# Side-chain replacements in a minibinder against a BTB domain-containing protein

The target is a BTB domain-containing protein from sordariomyceta.

Target sequence: MTNATVSQILDIVPDGDIILVVGPDKTKLRVKSMLLMAASKPFLAMLRLNWKEGHDMQQQNGPHEVSLPDDNATAMEIICAVIHFQNDKIPQTLPASDVLAVALAADKYDFLNAI

Starting minibinder sequence: MSAFEKALKKILKSAPGDLTIEEILDLFAKGIAAFAEKEAGFEEDEDKEDYADFIEDFAKVLRLFRLMA

Modelled complex:
Amino acid sequence: MTNATVSQILDIVPDGDIILVVGPDKTKLRVKSMLLMAASKPFLAMLRLNWKEGHDMQQQNGPHEVSLPDDNATAMEIICAVIHFQNDKIPQTLPASDVLAVALAADKYDFLNAI
Amino acid sequence: MSAFEKALKKILKSAPGDLTIEEILDLFAKGIAAFAEKEAGFEEDEDKEDYADFIEDFAKVLRLFRLMA
């Protein structure tokens, strides 16, 4: 059986250099690490201070995966769309549960605090 | 859970369905105003510090939702 457990990568941007692997379903989001680091001090610390990941990204054959197993995939997808200026990927309406998830993720990662 | 998460759940609990970004911003503004009313009843400096931290957390999230508008 081919492709039985193939994870689909959702391109926030097609030229992204990392893949976020988010939540229990391991949702894969292709993103630009530079934009995450600019928008989030926790991601700046996570991605900049990991000298092994910096070297591994230069020496790996594909984009580096960053595991976020405790985070909400829908929330991260929305926030990443905002950070990457992908307005056509930003929903015009949200259920209250998704609003909560986005707010909690934005707070956890301190998104847009320094900007 | 945190005070921030509890307040968010309270603000969103009565939402009747899908919310537009403008409705989200309005709910958050009302939540901040309701919390400010509660803080006006506080007589101690310690309660005012907790309020300031709470408002700062909300302001960060409001900036994100304004970008979604």

All structures and effects on binding described here come from computational prediction, and none is a laboratory measurement.

## L64K and L67K

In the binder's fourth helix, Leu64 rests against target Ile79, Val82 and Leu112, and Leu67 shares the latter two. What happens when both become lysine?

The modelled interface deteriorates sharply, and the mutant has no reliable placement on the target. The likely cause is the cost of burying charged groups against a hydrophobic patch. Both leucines stay.

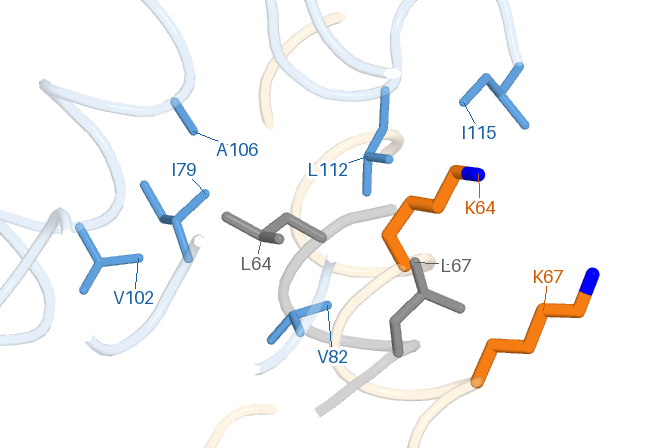
L64K and L67K laid onto the earlier pose near target Ile79, Val82 and Leu112, with old side chains gray, new ones orange and target residues blue. Here and below, any dashes link polar atoms that lie close in one sampled model; some don't hold up in repeat predictions, and the text doesn't count them.

## E5D and L19Q

Binder Glu5, in the first helix, touches target Leu104, while Leu19, in the binder's strand, forms a backbone hydrogen bond with target Leu94. How do aspartate and glutamine fare in their places?

Predicted affinity decreases, so neither is kept. Gln19 preserves the backbone bond, but Asp5 has no lasting contact. Aspartate may be too short to reach Leu104, though the polar glutamine could also contribute.

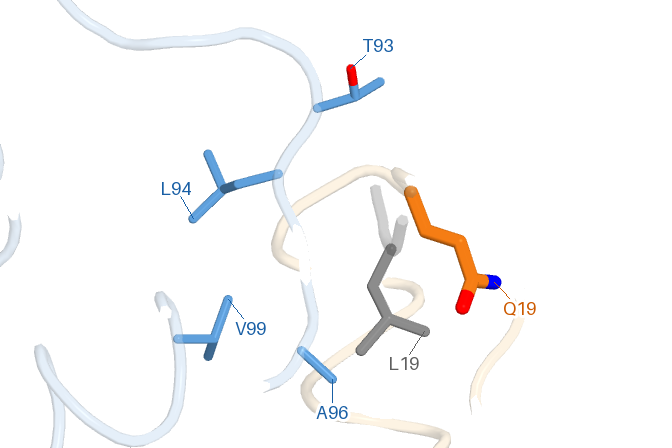
L19Q beside target Thr93, Leu94, Ala96 and Val99.

## K9R and K60M

Binder Lys9 lies against target Leu100, and Lys60, in the fourth helix, forms a salt bridge with target Asp110 and touches Asn113. What do arginine at 9 and methionine at 60 do?

The pair is predicted to boost binding, and this mutant becomes the best design so far. Arg9 still meets Leu100, while Met60 exchanges the salt bridge for packing against target Asp110 and Phe111. A flexible nonpolar chain may suit that aromatic neighbor, but neither replacement is tested alone.

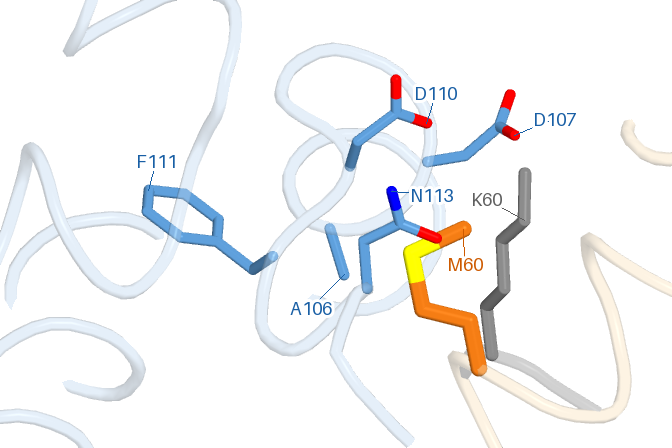
K60M near target Asp107, Asp110, Phe111 and Asn113.

## L8M, I21T, D57S and F65D

Binder Leu8 contacts target Leu100, Ala103 and Leu104, and Ile21 grazes target Pro91 and Gln92. In the fourth helix, Asp57 sits near the like charge of target Asp107, and Phe65 covers target Val99 and Val102. What follows from replacing all four?

Predicted affinity is far lower, no dependable complex emerges, and the mutant is dropped. Placing a charged aspartate against two valines is the most plausible cause, although the other replacements may share the blame.

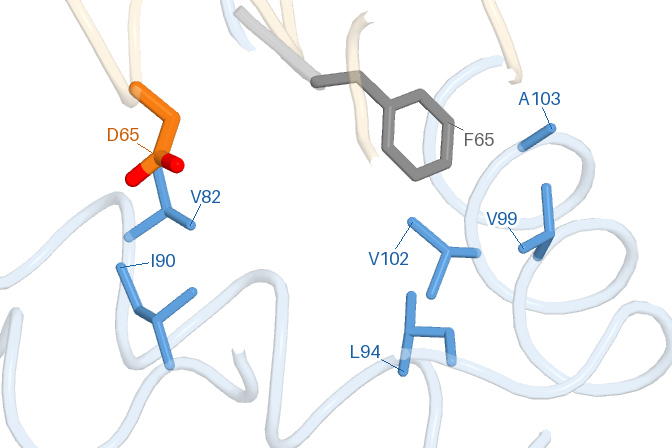
F65D laid onto the earlier pose near target Leu94, Val99 and Val102.

## L8V, E39P, E56R and D57S

Binder Leu8 spans target Leu100, Ala103 and Leu104, and Asp57 faces target Asp107. Glu39, in a binder loop, and Glu56, in the fourth helix, have no stable partners on the target. How does this combination fare?

The modelled interface improves, and all four replacements join the best design so far. Ser57 hydrogen-bonds to Asp107, Arg56 reaches target Asn113, Val8 retains Leu100 and Ala103, and Pro39 stays out of contact. Binder Arg63 also regains a hydrogen bond to the backbone of target Leu112. Removing negative charge near an acidic surface probably helps, though the credit belongs to the set.

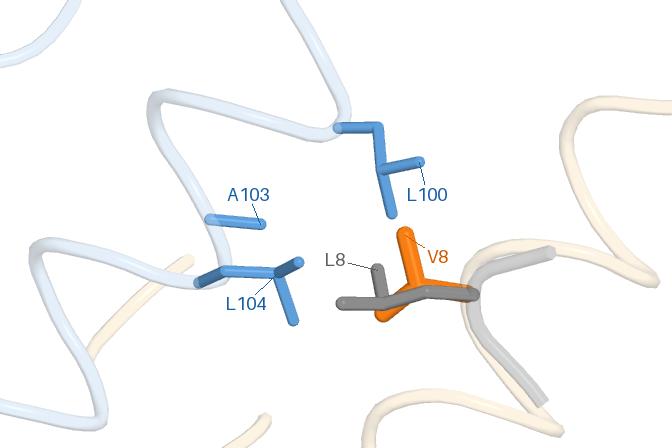
L8V beside target Leu100, Ala103 and Leu104.

## R9P, I24M, R63E and M68Q

Binder Arg9 touches target Leu100, and Ile24, in the second helix, meets target Leu94 and Val99. Arg63 bonds to the backbone of target Leu112, and Met68 nestles among target Ile78, Val82 and Ile90. What if all four change?

Predicted affinity decreases steeply, leaving no trustworthy binding arrangement, and nothing is carried forward. Proline may disrupt the first helix, and glutamine may be too polar for the site of Met68, but the effects cannot be separated.

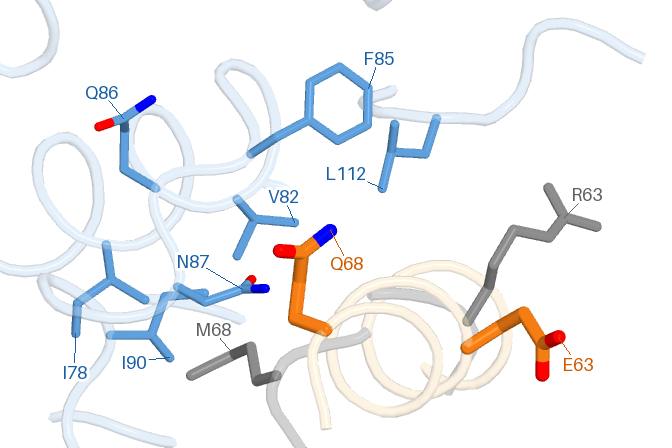
M68Q and R63E laid onto the earlier pose near target Ile78, Val82, Ile90 and Leu112.

## L25Q and R63H

Binder Leu25, in the second helix, has no consistent target contact, whereas Arg63 hydrogen-bonds to the backbone of target Leu112. What comes of glutamine at 25 and histidine at 63?

Predicted affinity is about the same, and the best design so far stands. Gln25 remains out of contact, His63 only brushes target Leu112 and Ile115, and binder Met60 loses target Asn113. The arginine's hydrogen bond therefore seems dispensable.

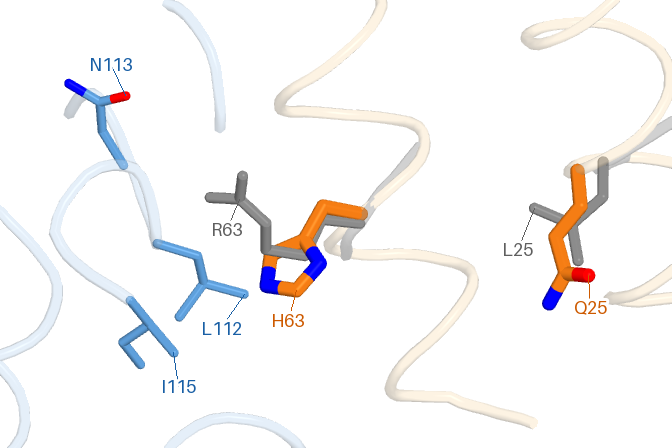
R63H and L25Q, shown with target Leu112, Asn113 and Ile115.

## E5Q, V8I, I21L and R63I

Binder Glu5 touches target Leu104, and Val8 meets target Leu100 and Ala103. Ile21 now pairs its backbone with target Gln92, and Arg63 bonds to target Leu112. How does the interface respond to these four replacements?

The modelled interface deteriorates greatly, and the mutant is set aside. Gln5, Ile8 and Leu21 keep the old contacts, with Leu21 adding packing against Gln92, while Ile63 loses hold of the target. Binder Phe4 lets go of target Ala103, and Leu19 gains target Ala96. These modest shifts do not explain so large a decline.

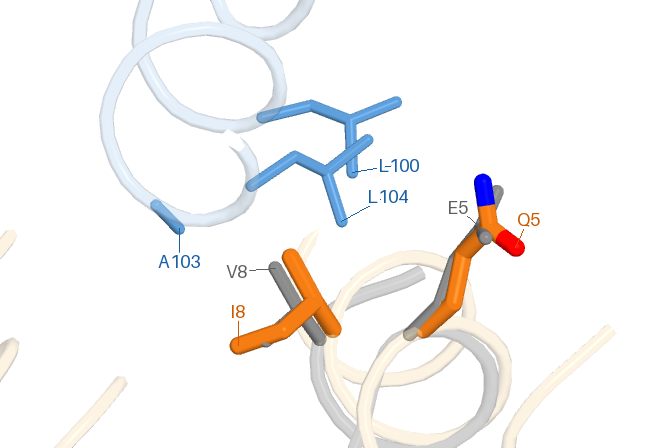
V8I and E5Q beside target Leu100, Ala103 and Leu104.

## F28Y and V61N

Phe28, in the binder's second helix, lies against target Val99, and Val61, in the fourth, against target Ala103. What does adding a polar group at each position do?

Predicted binding is essentially unchanged, and neither replacement is adopted. Tyr28 only grazes Ala103, while Asn61 packs against that residue and hydrogen-bonds to its backbone. Binder Met60 loses target Asp107, Asp110 and Phe111, so the new bond may be offsetting lost packing.

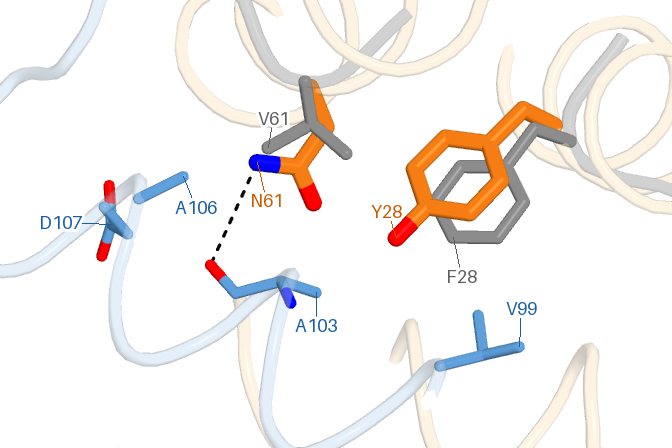
V61N and F28Y near target Val99, Ala103, Ala106 and Asp107.

## F42Y and R63F

Binder Phe42, in the third helix, makes no regular target contact, and Arg63 bonds to the backbone of target Leu112. How do tyrosine at 42 and phenylalanine at 63 compare?

The mutant roughly matches the best design so far in predicted affinity and does not displace it. Tyr42 stays out of contact, and Phe63 leans on target Leu112 and Ile115. Nonpolar packing appears to serve here about as well as the hydrogen bond.

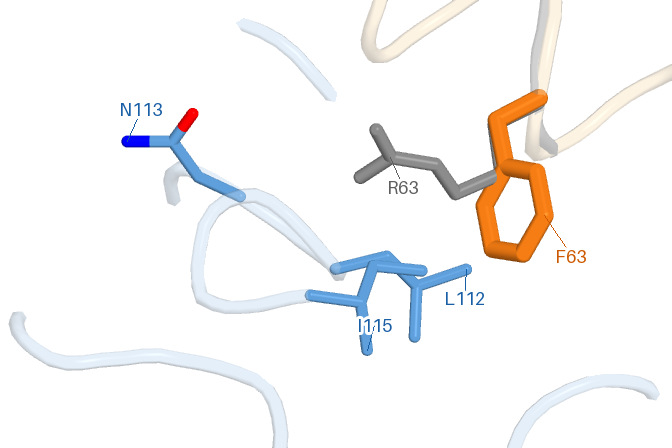
R63F beside target Leu112, Asn113 and Ile115.

## F4Y, L12V, S57D and L67P

In the binder's first helix, Phe4 covers target Ala103, Leu104 and Asp107, and Leu12 meets target Val99 and Leu100. In the fourth, Ser57 bonds to Asp107 and Leu67 touches target Val82. What results from changing them together?

The set is predicted to diminish binding severely and is discarded. Tyr4 bonds to the Ala103 backbone and Val12 meets target Ala96 and Val99, but Asp57 puts negative charge back beside Asp107, and Pro67 only skims target Asn87. Binder Arg63, Phe65 and Met68 also lose contacts, despite some gains elsewhere. Repulsion and a proline-distorted fourth helix are both likely contributors.

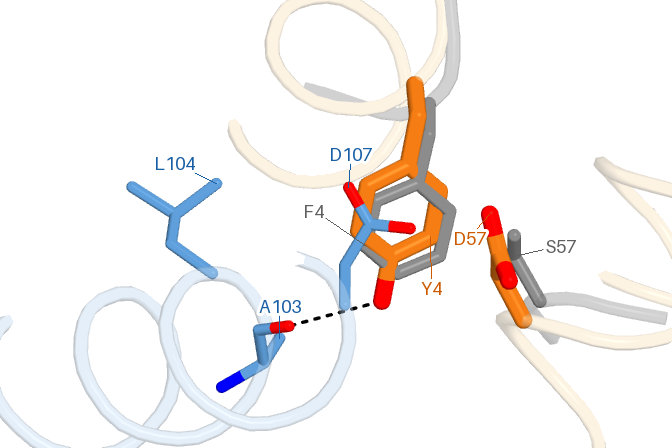
F4Y and S57D near target Ala103, Leu104 and Asp107.

## E46Y and S57N

Binder Glu46 sits in a loop with no lasting target contact, while Ser57 hydrogen-bonds to target Asp107. What happens with tyrosine at 46 and asparagine at 57?

Predicted affinity is lower, so both are dropped. Asn57 still bonds to Asp107 and Tyr46 finds no partner, but binder Met60 loses its contact with Asp107. The larger asparagine may crowd this spot, although an indirect effect of Tyr46 remains possible.

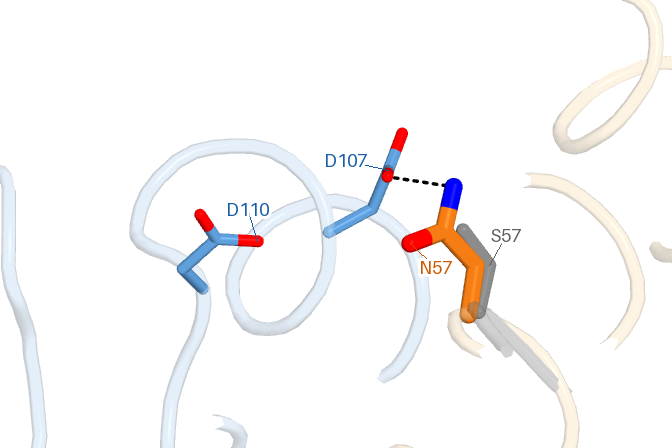
S57N beside target Asp107 and Asp110.

## L12I and D18N

Binder Leu12 contacts target Val99 and Leu100, and Asp18, in the strand, rests on target Leu94. What is the effect of swapping each for a close relative?

The modelled interface holds about level, and the best design so far remains. Ile12 shifts to target Ala96, and Asn18 lightly touches target Leu94 and Pro95. Binder Gly17 gains a backbone hydrogen bond with Ala96, against which binder Leu19 now packs. Gains and losses seem to cancel.

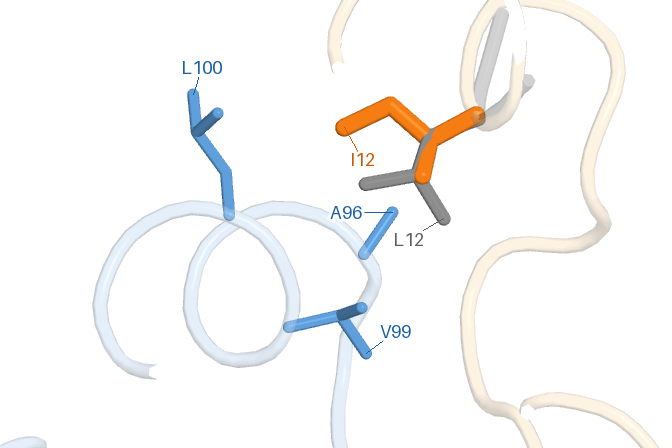
L12I near target Ala96, Val99 and Leu100.

## I21F and R56K

Ile21, in the binder's second helix, shares a backbone hydrogen bond with target Gln92, and Arg56 lies against target Asn113. How do phenylalanine and lysine perform there?

They are predicted to diminish binding and are not kept. Phe21 reaches target Ile90 and Leu94 but lacks the backbone bond, and Lys56 scarcely meets Asn113. Binder Ile24 loses Leu94 and Met68 loses Ile90, which suggests that the bulky ring displaces its neighbors.

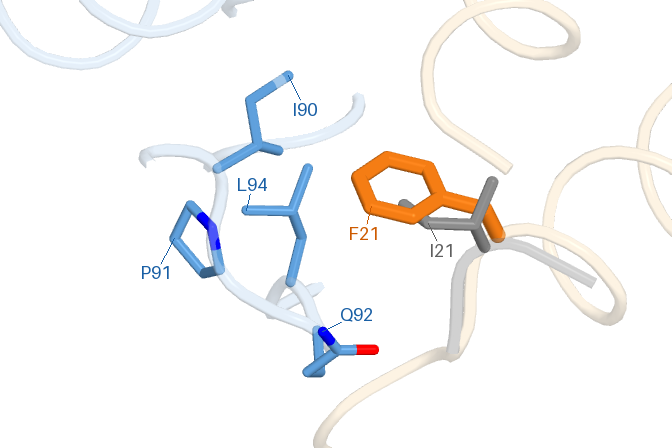
I21F among target Ile90, Pro91, Gln92 and Leu94.

## D18M and I21Q

Binder Asp18 touches target Leu94, and Ile21 pairs with the backbone of target Gln92. What if they become methionine and glutamine?

The modelled interface deteriorates, so the earlier residues stay. Met18 spreads over target Thr93, Leu94 and Pro95, and binder Gly17 and Leu19 engage target Ala96, but Gln21 loses the backbone bond. Binder Ile24 and Met60 also shed contacts. The added packing apparently fails to make up for these losses.

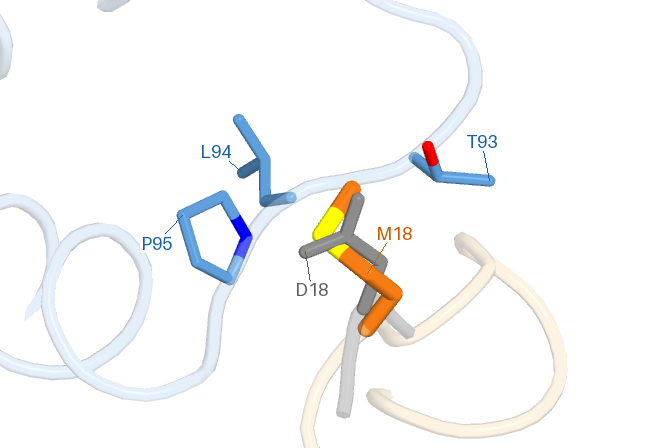
D18M beside target Thr93, Leu94 and Pro95.

## A15R and F65I

Ala15, in a binder loop, just reaches target Ala96, while Phe65 covers target Val99 and Val102. What follows from arginine at 15 and isoleucine at 65?

Predicted affinity is much lower, with no convincing bound position, and the mutant is rejected. Isoleucine may be unable to fill the ring's space, consistent with the earlier mutant containing F65D. Arginine could also be too large to sit beside Ala96.

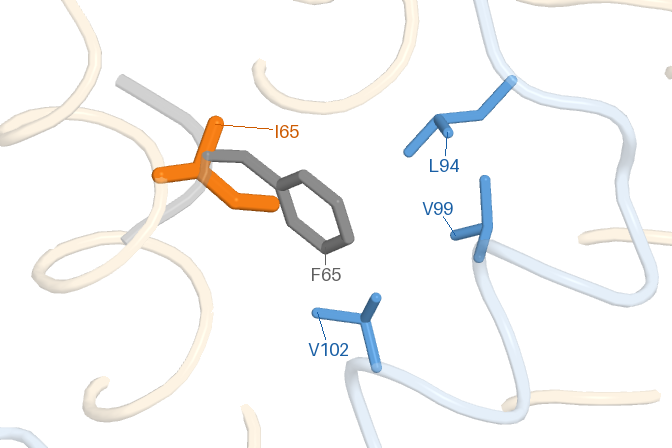
F65I laid onto the earlier pose near target Leu94, Val99 and Val102.

## E22Q and F54I

Neither Glu22, in the binder's second helix, nor Phe54, in its fourth, keeps in contact with the target. What do glutamine and isoleucine do at these positions?

Predicted affinity increases, making this mutant the best design so far. Neither new residue engages the target, though binder Leu19 gains target Ala96 and Arg63 loses its bond to target Leu112. The contacts do not explain the gain, which might reflect an adjustment within the binder.

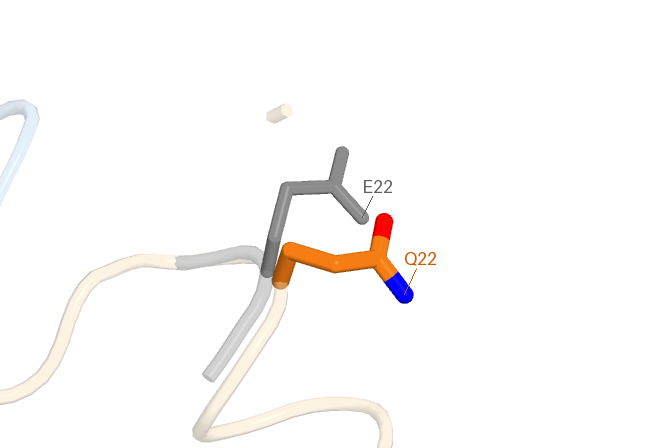
E22Q, with no target residue close enough to be drawn.

## The resulting design

The overall best design carries L8V, K9R, E22Q, E39P, F54I, E56R, D57S and K60M, and its predicted affinity is far higher than that of the starting design. Its interface is modelled with confidence.

Final sequence: MSAFEKAVRKILKSAPGDLTIQEILDLFAKGIAAFAEKPAGFEEDEDKEDYADIIRSFAMVLRLFRLMA

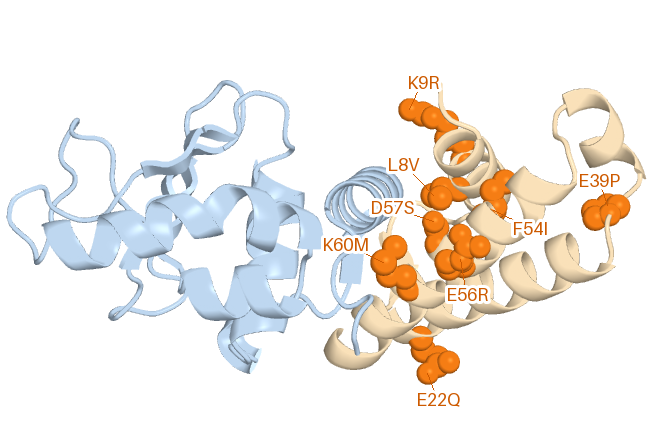
The whole final complex, with the target pale blue, the binder pale orange and side chains that differ from the start as orange spheres.

## What does this target want from a binder?

The predictions favor a hydrophobic center. Binder Leu64, Leu67 and Met68 cover the patch formed by target Ile78, Ile79, Val82, Ile90 and Leu112, while Phe65 sits on target Val99 and Val102, with binder Ile24 also meeting Val99. In the first helix, Phe4, Val8 and Leu12 cover target Val99, Leu100, Ala103 and Leu104.

Along one edge, binder Gly17, Leu19 and Ile21 form backbone hydrogen bonds with target Ala96, Leu94 and Gln92. Every mutant that replaces Ile21 has lower predicted affinity, though always alongside other changes. Near target Asp107 and Asp110, the favored designs have a small, neutral hydrogen-bond donor at 57, methionine at 60 and arginine at 56. Position 63 is more permissive, tolerating histidine or phenylalanine.

The predictions argue against charges in the hydrophobic center, an acid facing Asp107, proline in the contacting helices and loss of the ring at 65. Each of these lessons is inferred from replacements made in groups.